Side-chain replacements in a minibinder against MsrA

The target is the peptide methionine sulfoxide reductase MsrA.

Target sequence: MRRILTRLALAAGIVGASFSTVSAAEQTAIFAGGCFWCVEADFDKVPGVTSTVSGYTGGRTQNPTYRTHTSGGHREAVKITYDDAQVSYAELLDVFFHSVDPTDAGGQFCDRGESYTTAIYTLSPEQEAAAKEAKTAAEKELGQSVVTPIIGASTFWTAEDYHQNYYRSDERILTRFGLVTKADAYEGYRQGCRRDARLKEVWGETALRGIKK

Starting binder sequence: DEELKEFIYDQMKDFVKLYIGYSLEEKIKIFVIEFAEYLKKYHPEKYKNPNYEKDLKQVIKEIKKEFQ

The two are predicted to dock like this:
């Protein structure tokens, strides 16, 4: 992302190329799309996203953890930092809706319960307006209601380091197959819960659009 | 011991989530056996913690309530 200040040569058209530095504005989006391992993995593959942080938000308690967030009324969510010269908030909303089942009020895929339901947490009136437009567009594409609420953002509580970058972590964890990497366990979990297969059923050819392979 | 309960919970919840197609009761039984061997080898201080059995039982209760 760059803004170029072009200088006009008045006298002779002499080669005096004008260069400018374009500064990107880093912006923040907060989405809940079920298991935050999956949401993080998806949004790390969106051009223009510069970082993701998995966490908890939208509940009534302070200092939630992986163990306590559900009873505190929080959702698993991802805080996305993006370069608004490379990707717009509207484009991120389009990616978000095509990465989740927005017709499922009981959870996402094999993860059930309110903490795994979808939500868009808005940080400004502009984000709220864009989210409403994206929700309407998603409803039109699907031909049915989208259950995803649009909620004014509250405190975002960063999840434990253990949960960050799970999909690509070489740390080993205990499974029924012995110690495997978190990355390998993640792949099996995503496939076993049929996330990608279900998205194809919901969205067809537009499933996961905007997410690089 | 809250730190120990958090550690047990994180491991048990992920173990239960990663085992598609088994009953919750079966997954917990397998976890308890495998986790004890894992702790003896890699985290013996946690296995020897005098609160280990009590905290494990508490986390099992929490997981059962969460997953019904």
């Amino acid at each position: 992302m760059r803004r170029i200040l072009t200088r006009l040569a008045l006298a002779a058209g002499i080669v005096g190329a004008s260069f400018s530095t374009v500064s990107a504005a880093e912006q923040t989006a907060i989405f809940a799309g079920g298991c935050f391992w999956c949401v993080e993995a998806d949004f790390d593959k969106v051009p223009g996203v510069t970082s993701t942080v998995s966490g908890y938000t939208g509940g009534r308690t302070q200092n939630p953890t992986y163990r306590t967030h559900t009873s505190g009324g929080h959702r698993e969510a991802v805080k996305i930092t993006y370069d608004d010269a490379q990707v717009s908030y509207a484009e991120l909303l389009d990616v978000f809706f095509h990465s989740v089942d927005p017709t499922d009020a009981g959870g996402q895929f094999c993860d059930r319960g309110e903490s795994y339901t979808t939500a868009i947490y808005t940080l400004s009136p502009e984000q709220e307006a864009a989210a409403k437009e994206a929700k309407t567009a998603a409803e039109k594409e699907l031909g049915q209601s989208v259950v995803t609420p649009i909620i004014g953002a509250s405190t975002f509580w960063t999840a434990e380091d253990y949960h960050q970058n799970y999909y690509r972590s070489d740390e080993r964890i205990l499974t029924r197959f012995g110690l495997v990497t978190k990355a390998d366990a993640y792949e099996g979990y995503r496939q076993g819960c049929r996330r990608d297969a279900r998205l194809k059923e919901v969205w067809g050819e537009t499933a996961l659009r905007g997410i690089k392979k | 011991d809250e730190e120990l309960k958090e550690f047990i919970y994180d491991q048990m919840k992920d173990f239960v989530k990663l085992y598609i197609g088994y009953s919750l009761e079966e997954k917990i039984k397998i976890f308890v056996i495998e986790f004890a061997e894992y702790l003896k080898k890699y985290h013996p201080e946690k296995y020897k913690n005098p609160n280990y059995e009590k905290d494990l039982k508490q986390v099992i209760k929490e997981i059962k309530k969460e997953f019904q």

All structures and binding outcomes here are computed predictions, and none has been measured in an experiment.

The first variant carries E6→N in the binder's first helix, where E6 hydrogen-bonds to target T65, forms a salt bridge with R67 and lies near the like-charged E160. This replacement is predicted to leave the interaction about as it is, so the starting design remains the parent, the best design so far and the basis for the next variant. N6 has only a hydrogen bond to target R67. Relief from repulsion may offset the attractions it gives up.

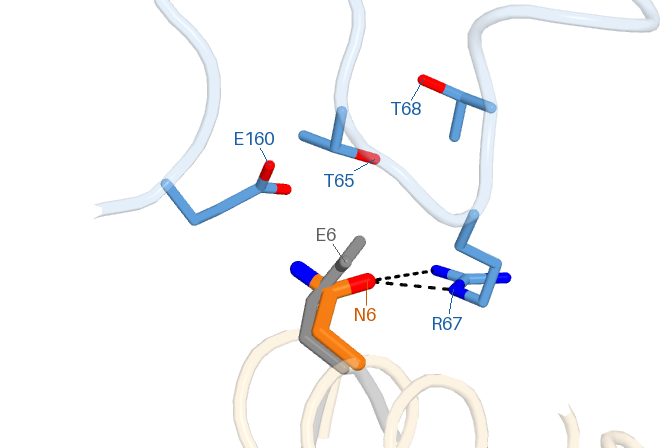
E6→N beside target T65, R67, T68 and E160, with the old side chain gray, the new one orange and target residues blue. Only one of the repeated predictions is pictured each time, with dashes for its possible hydrogen bonds; only those that persist from model to model count as bonds in the text.

Further along the helix, K13→R replaces a lysine that rests against target Y66 and hydrogen-bonds to Y116. The variant is predicted to bind far less tightly than the parent and is dropped. Arginine hydrogen-bonds to both tyrosines, but binder E6 loses its bond to target T65. The bulkier group may shift how the helix sits, although the local contacts do not explain so large a loss.

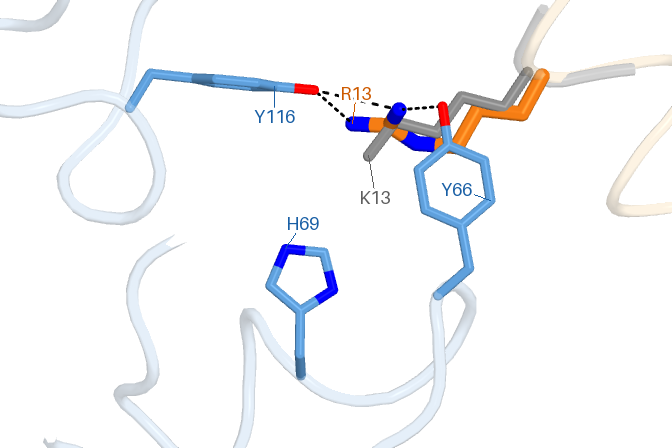
K13→R with target Y66, H69 and Y116.

F15→D puts a small acid in place of a binder ring that lies across target L174, T175 and R176. Making this replacement should weaken binding greatly, according to the prediction, so F15 stays. The aspartate cannot be placed reliably, which leaves its contacts unknown. A likely cost is the loss of broad nonpolar contact, together with the penalty for moving a charge away from water.

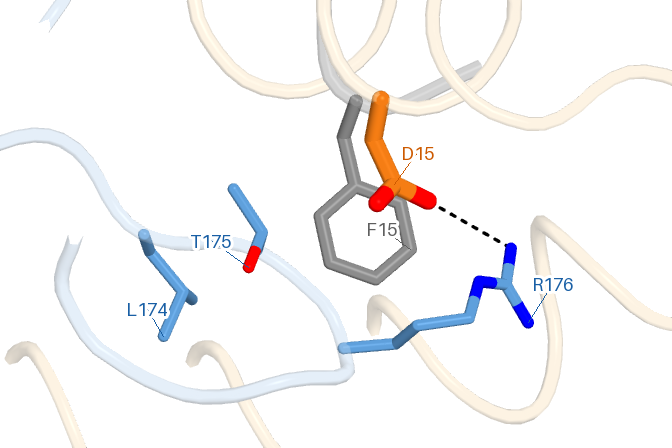
F15→D with target L174, T175 and R176.

In the loop after the binder's first helix, I20→P changes a residue that touches target G192. The replacement seems to help predicted binding, and the variant becomes the parent. Proline reaches target C110 and C193 as well as G192, while binder K17 gains contact with target C35 and binder L18 with target W37. Because its ring restricts the backbone, proline may hold the loop in a shape that fits these small target residues.

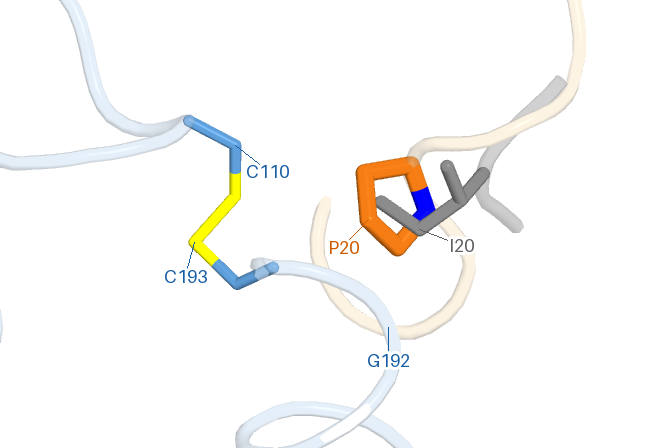
I20→P with target C110, G192 and C193.

Back in the first helix, D10→T replaces an aspartate that only grazes target Y66 and Y162 in this parent. The computed result is a more potent binder, and T10 is carried forward with P20. Threonine settles against both rings, which probably suit its neutral, partly nonpolar side chain better than a carboxylate. Elsewhere, binder E6 trades its salt bridge with target R67 for a hydrogen bond to that residue's backbone, and binder L18 loses contact with target W37.

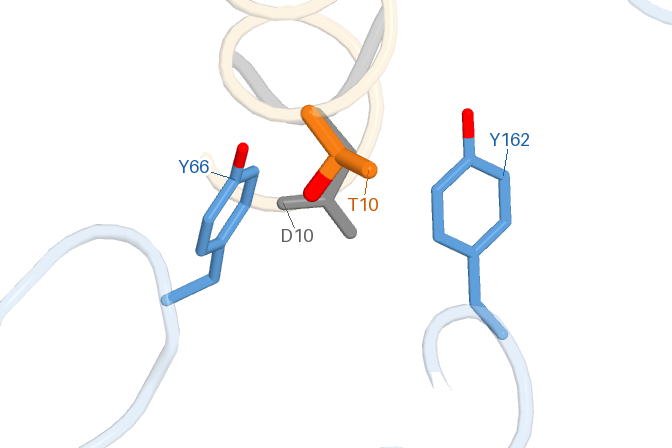
D10→T with target Y66 and Y162.

Y19→M alters a binder loop residue that spans target T175, R176 and F177. What it does to predicted binding is leave it about the same, so the parent stands. Methionine keeps only the R176 contact, and the binder's P20 and Y22 lose touch with target G192 and R176, respectively. The contacts do not explain why these losses cost so little.

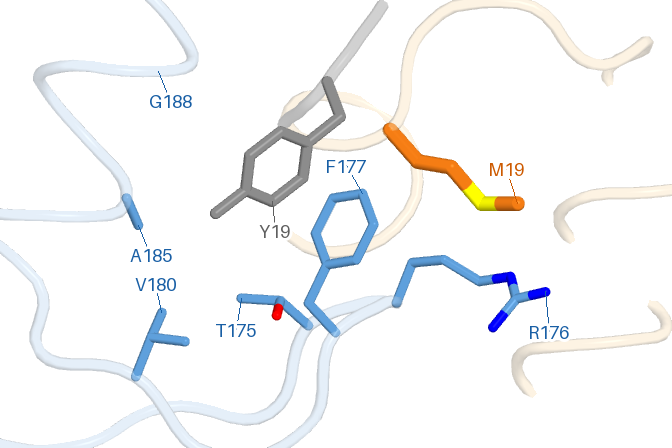
Y19→M among target T175, R176, F177, V180, A185 and G188.

Y9→L exchanges a first-helix ring, which leans on target Y66 and R67, for a branched aliphatic chain. The thing to know about this replacement is that it sharply weakens the modelled interaction, and it is not kept. Leucine still touches target R67 but misses Y66, and binder K13 loses its hydrogen bond to target Y116. The ring may therefore help to position K13, one helical turn away.

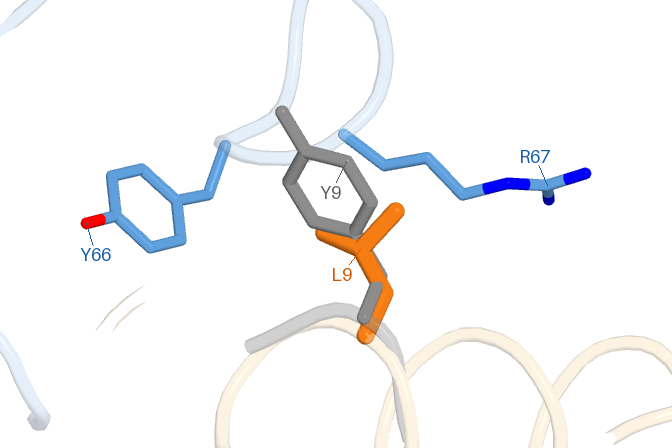
Y9→L with target Y66 and R67.

Y9→H puts a smaller, polar ring in place of the same tyrosine beside target Y66 and R67. This variant is predicted to bind about as tightly as the parent, which stays unchanged. Like leucine, histidine touches only R67, so losing Y66 cannot by itself account for the leucine result. Here the bond from binder K13 to target Y116 survives, suggesting that a flat ring is enough to preserve the neighboring geometry.

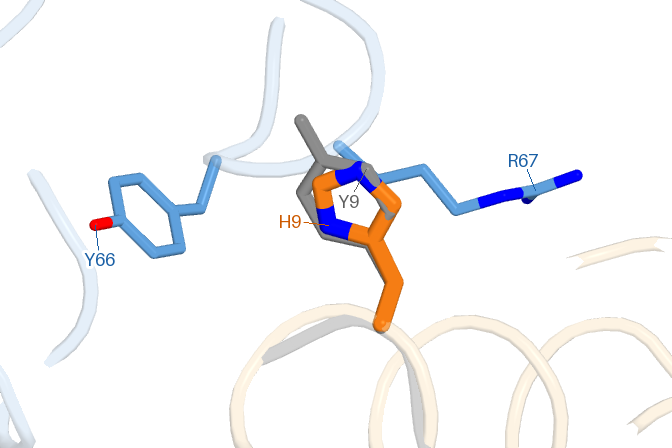
Y9→H with target Y66 and R67.

Y22→G removes a binder loop side chain that lies against target R176 and F177. Binding is expected to be tighter with this replacement, and G22 joins T10 and P20 in the parent. Glycine makes no lasting contact with the target, but binder L18 regains target W37. The benefit is probably indirect: glycine allows backbone angles that other residues resist, which may let the loop and the end of the helix settle better.

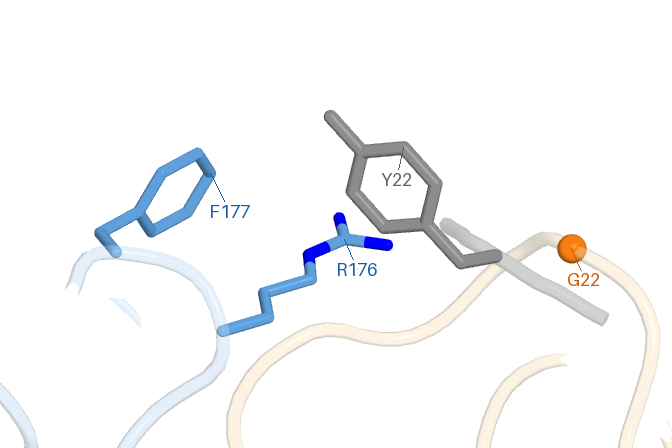
Y22→G with target R176 and F177.

On this parent, Y9→D brings a negative charge to the place where the binder's tyrosine meets target Y66 and R67. It seems to hurt predicted binding, and Y9 is retained. Aspartate touches only R67. Binder E6 recovers its salt bridge to target R67 but loses its hydrogen bonds to the backbone of Y66 and R67. Binder K13 also leaves target Y116 for the Y66 backbone. As with leucine, the loss of the Y116 bond may contribute.

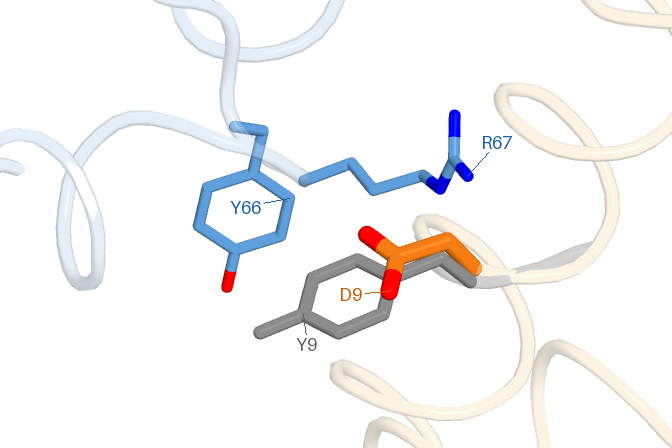
Y9→D with target Y66 and R67.

T10→V swaps a hydroxyl for a methyl on the binder residue that sits against target Y66 and Y162. The prediction is that this makes the binder less potent than the parent, so threonine stays. Valine touches the same rings, yet binder E6 loses its hydrogen bonds to the backbone of target Y66 and R67. Since the side chains are nearly the same shape, some polarity at this position may help to seat the helix.

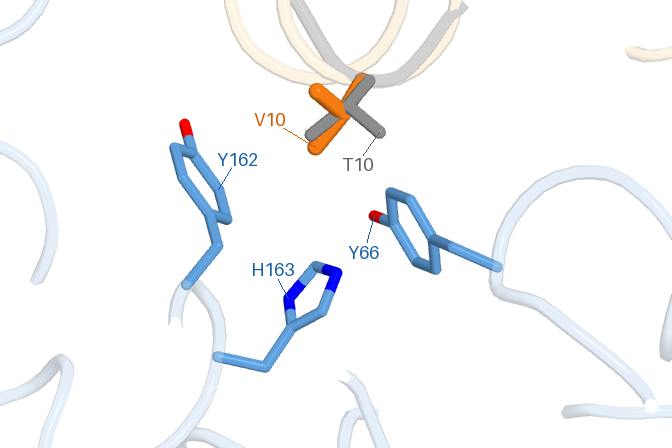
T10→V with target Y66, Y162 and H163.

Next door, Q11→F replaces a binder glutamine that just brushes target Y162. The effect on computed binding is negligible, and the parent is kept. Phenylalanine finds target L174, but binder F15, E34, F35 and Y38 already surround that leucine, so another ring may have little to add.

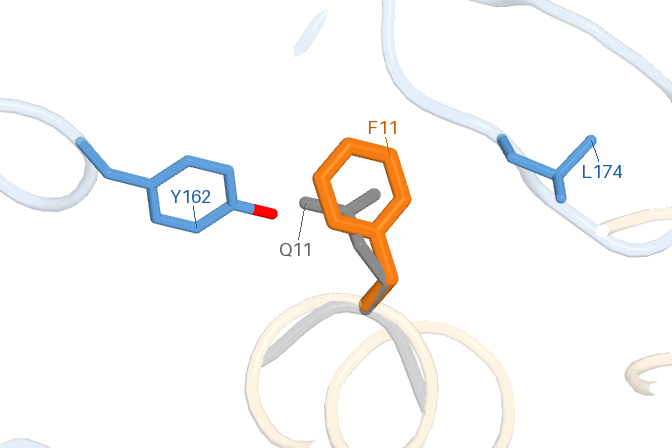
Q11→F with target Y162 and L174.

K17→D reverses a charge near the end of the binder's first helix, where lysine runs along target W37 and Y189 and forms a salt bridge with D111. This replacement weakens the predicted interaction and is set aside. Aspartate loses the aromatic contacts and faces D111 with a like charge, while binder P20 parts from target G192 and C193. Repulsion and shorter reach are both plausible causes.

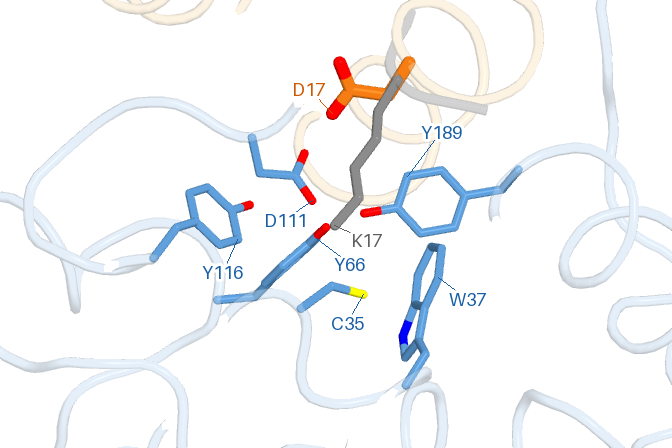
K17→D among target C35, W37, Y66, D111, Y116 and Y189.

K13→R now returns on a parent carrying T10, P20 and G22, in which the lysine still contacts target Y66 and hydrogen-bonds to Y116. The variant is predicted to bind less tightly than the parent, so K13 remains. Arginine lies against both tyrosines and hydrogen-bonds to each, with nothing lost elsewhere. The contacts do not explain the result, a reminder that extra bonds need not improve a design.

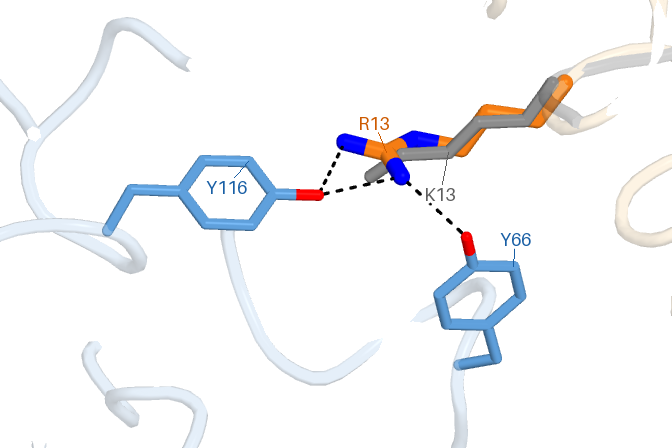
K13→R with target Y66 and Y116.

K17→W offers a large ring in place of the binder lysine that touches target W37 and Y189 and pairs with D111. Adding it is expected to make binding weaker, and it is not adopted. Tryptophan meets target C110 and Y189 and hydrogen-bonds to D111, but the salt bridge and the W37 contact are gone. Binder D14 loses its bond to target Y66, and binder P20 loses target C110 and C193. Both replacements of K17 remove the positive charge and disturb P20, suggesting that the site prefers a long, slender cation.

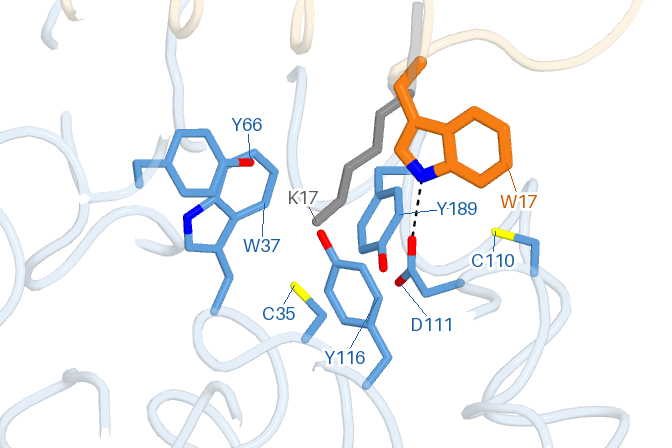
K17→W among target C35, W37, Y66, C110, D111, Y116 and Y189.

The best design overall carries D10→T + I20→P + Y22→G. It is predicted to bind far better than the starting design, and its interface is modelled with confidence.

Final binder sequence: DEELKEFIYTQMKDFVKLYPGGSLEEKIKIFVIEFAEYLKKYHPEKYKNPNYEKDLKQVIKEIKKEFQ

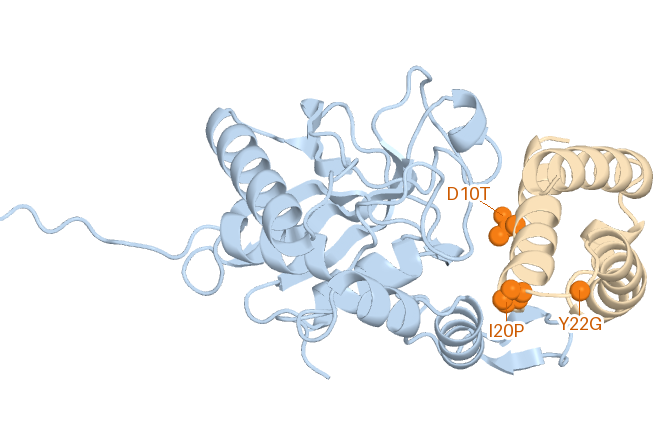
The whole final complex, with the target pale blue, the binder pale orange and the replacements D10→T + I20→P + Y22→G as orange spheres.

The predictions favor a binder whose first helix and following loop carry the interface. Near target Y66, they favor a flat ring such as tyrosine or histidine at binder position 9, a small, neutral but polar threonine at 10, and a lysine at 13 that reaches target Y116. Binder position 15 appears to need a large nonpolar side chain against target L174 to R176, and position 17 a lysine that can pass target W37 and Y189 to pair with D111. In the binder's loop, proline suits position 20, beside target C110, G192 and C193, and glycine suits position 22.

Binder D14 and L18 meet the aromatic patch around target W37, and the binder's second helix covers target L174 and L179, but no variant tests these residues. Binder positions 6, 11 and 19 each tolerate the one replacement tried. The predictions argue against aspartate at binder positions 9, 10, 15 and 17, leucine at 9, valine at 10, and the bulkier arginine at 13 or tryptophan at 17.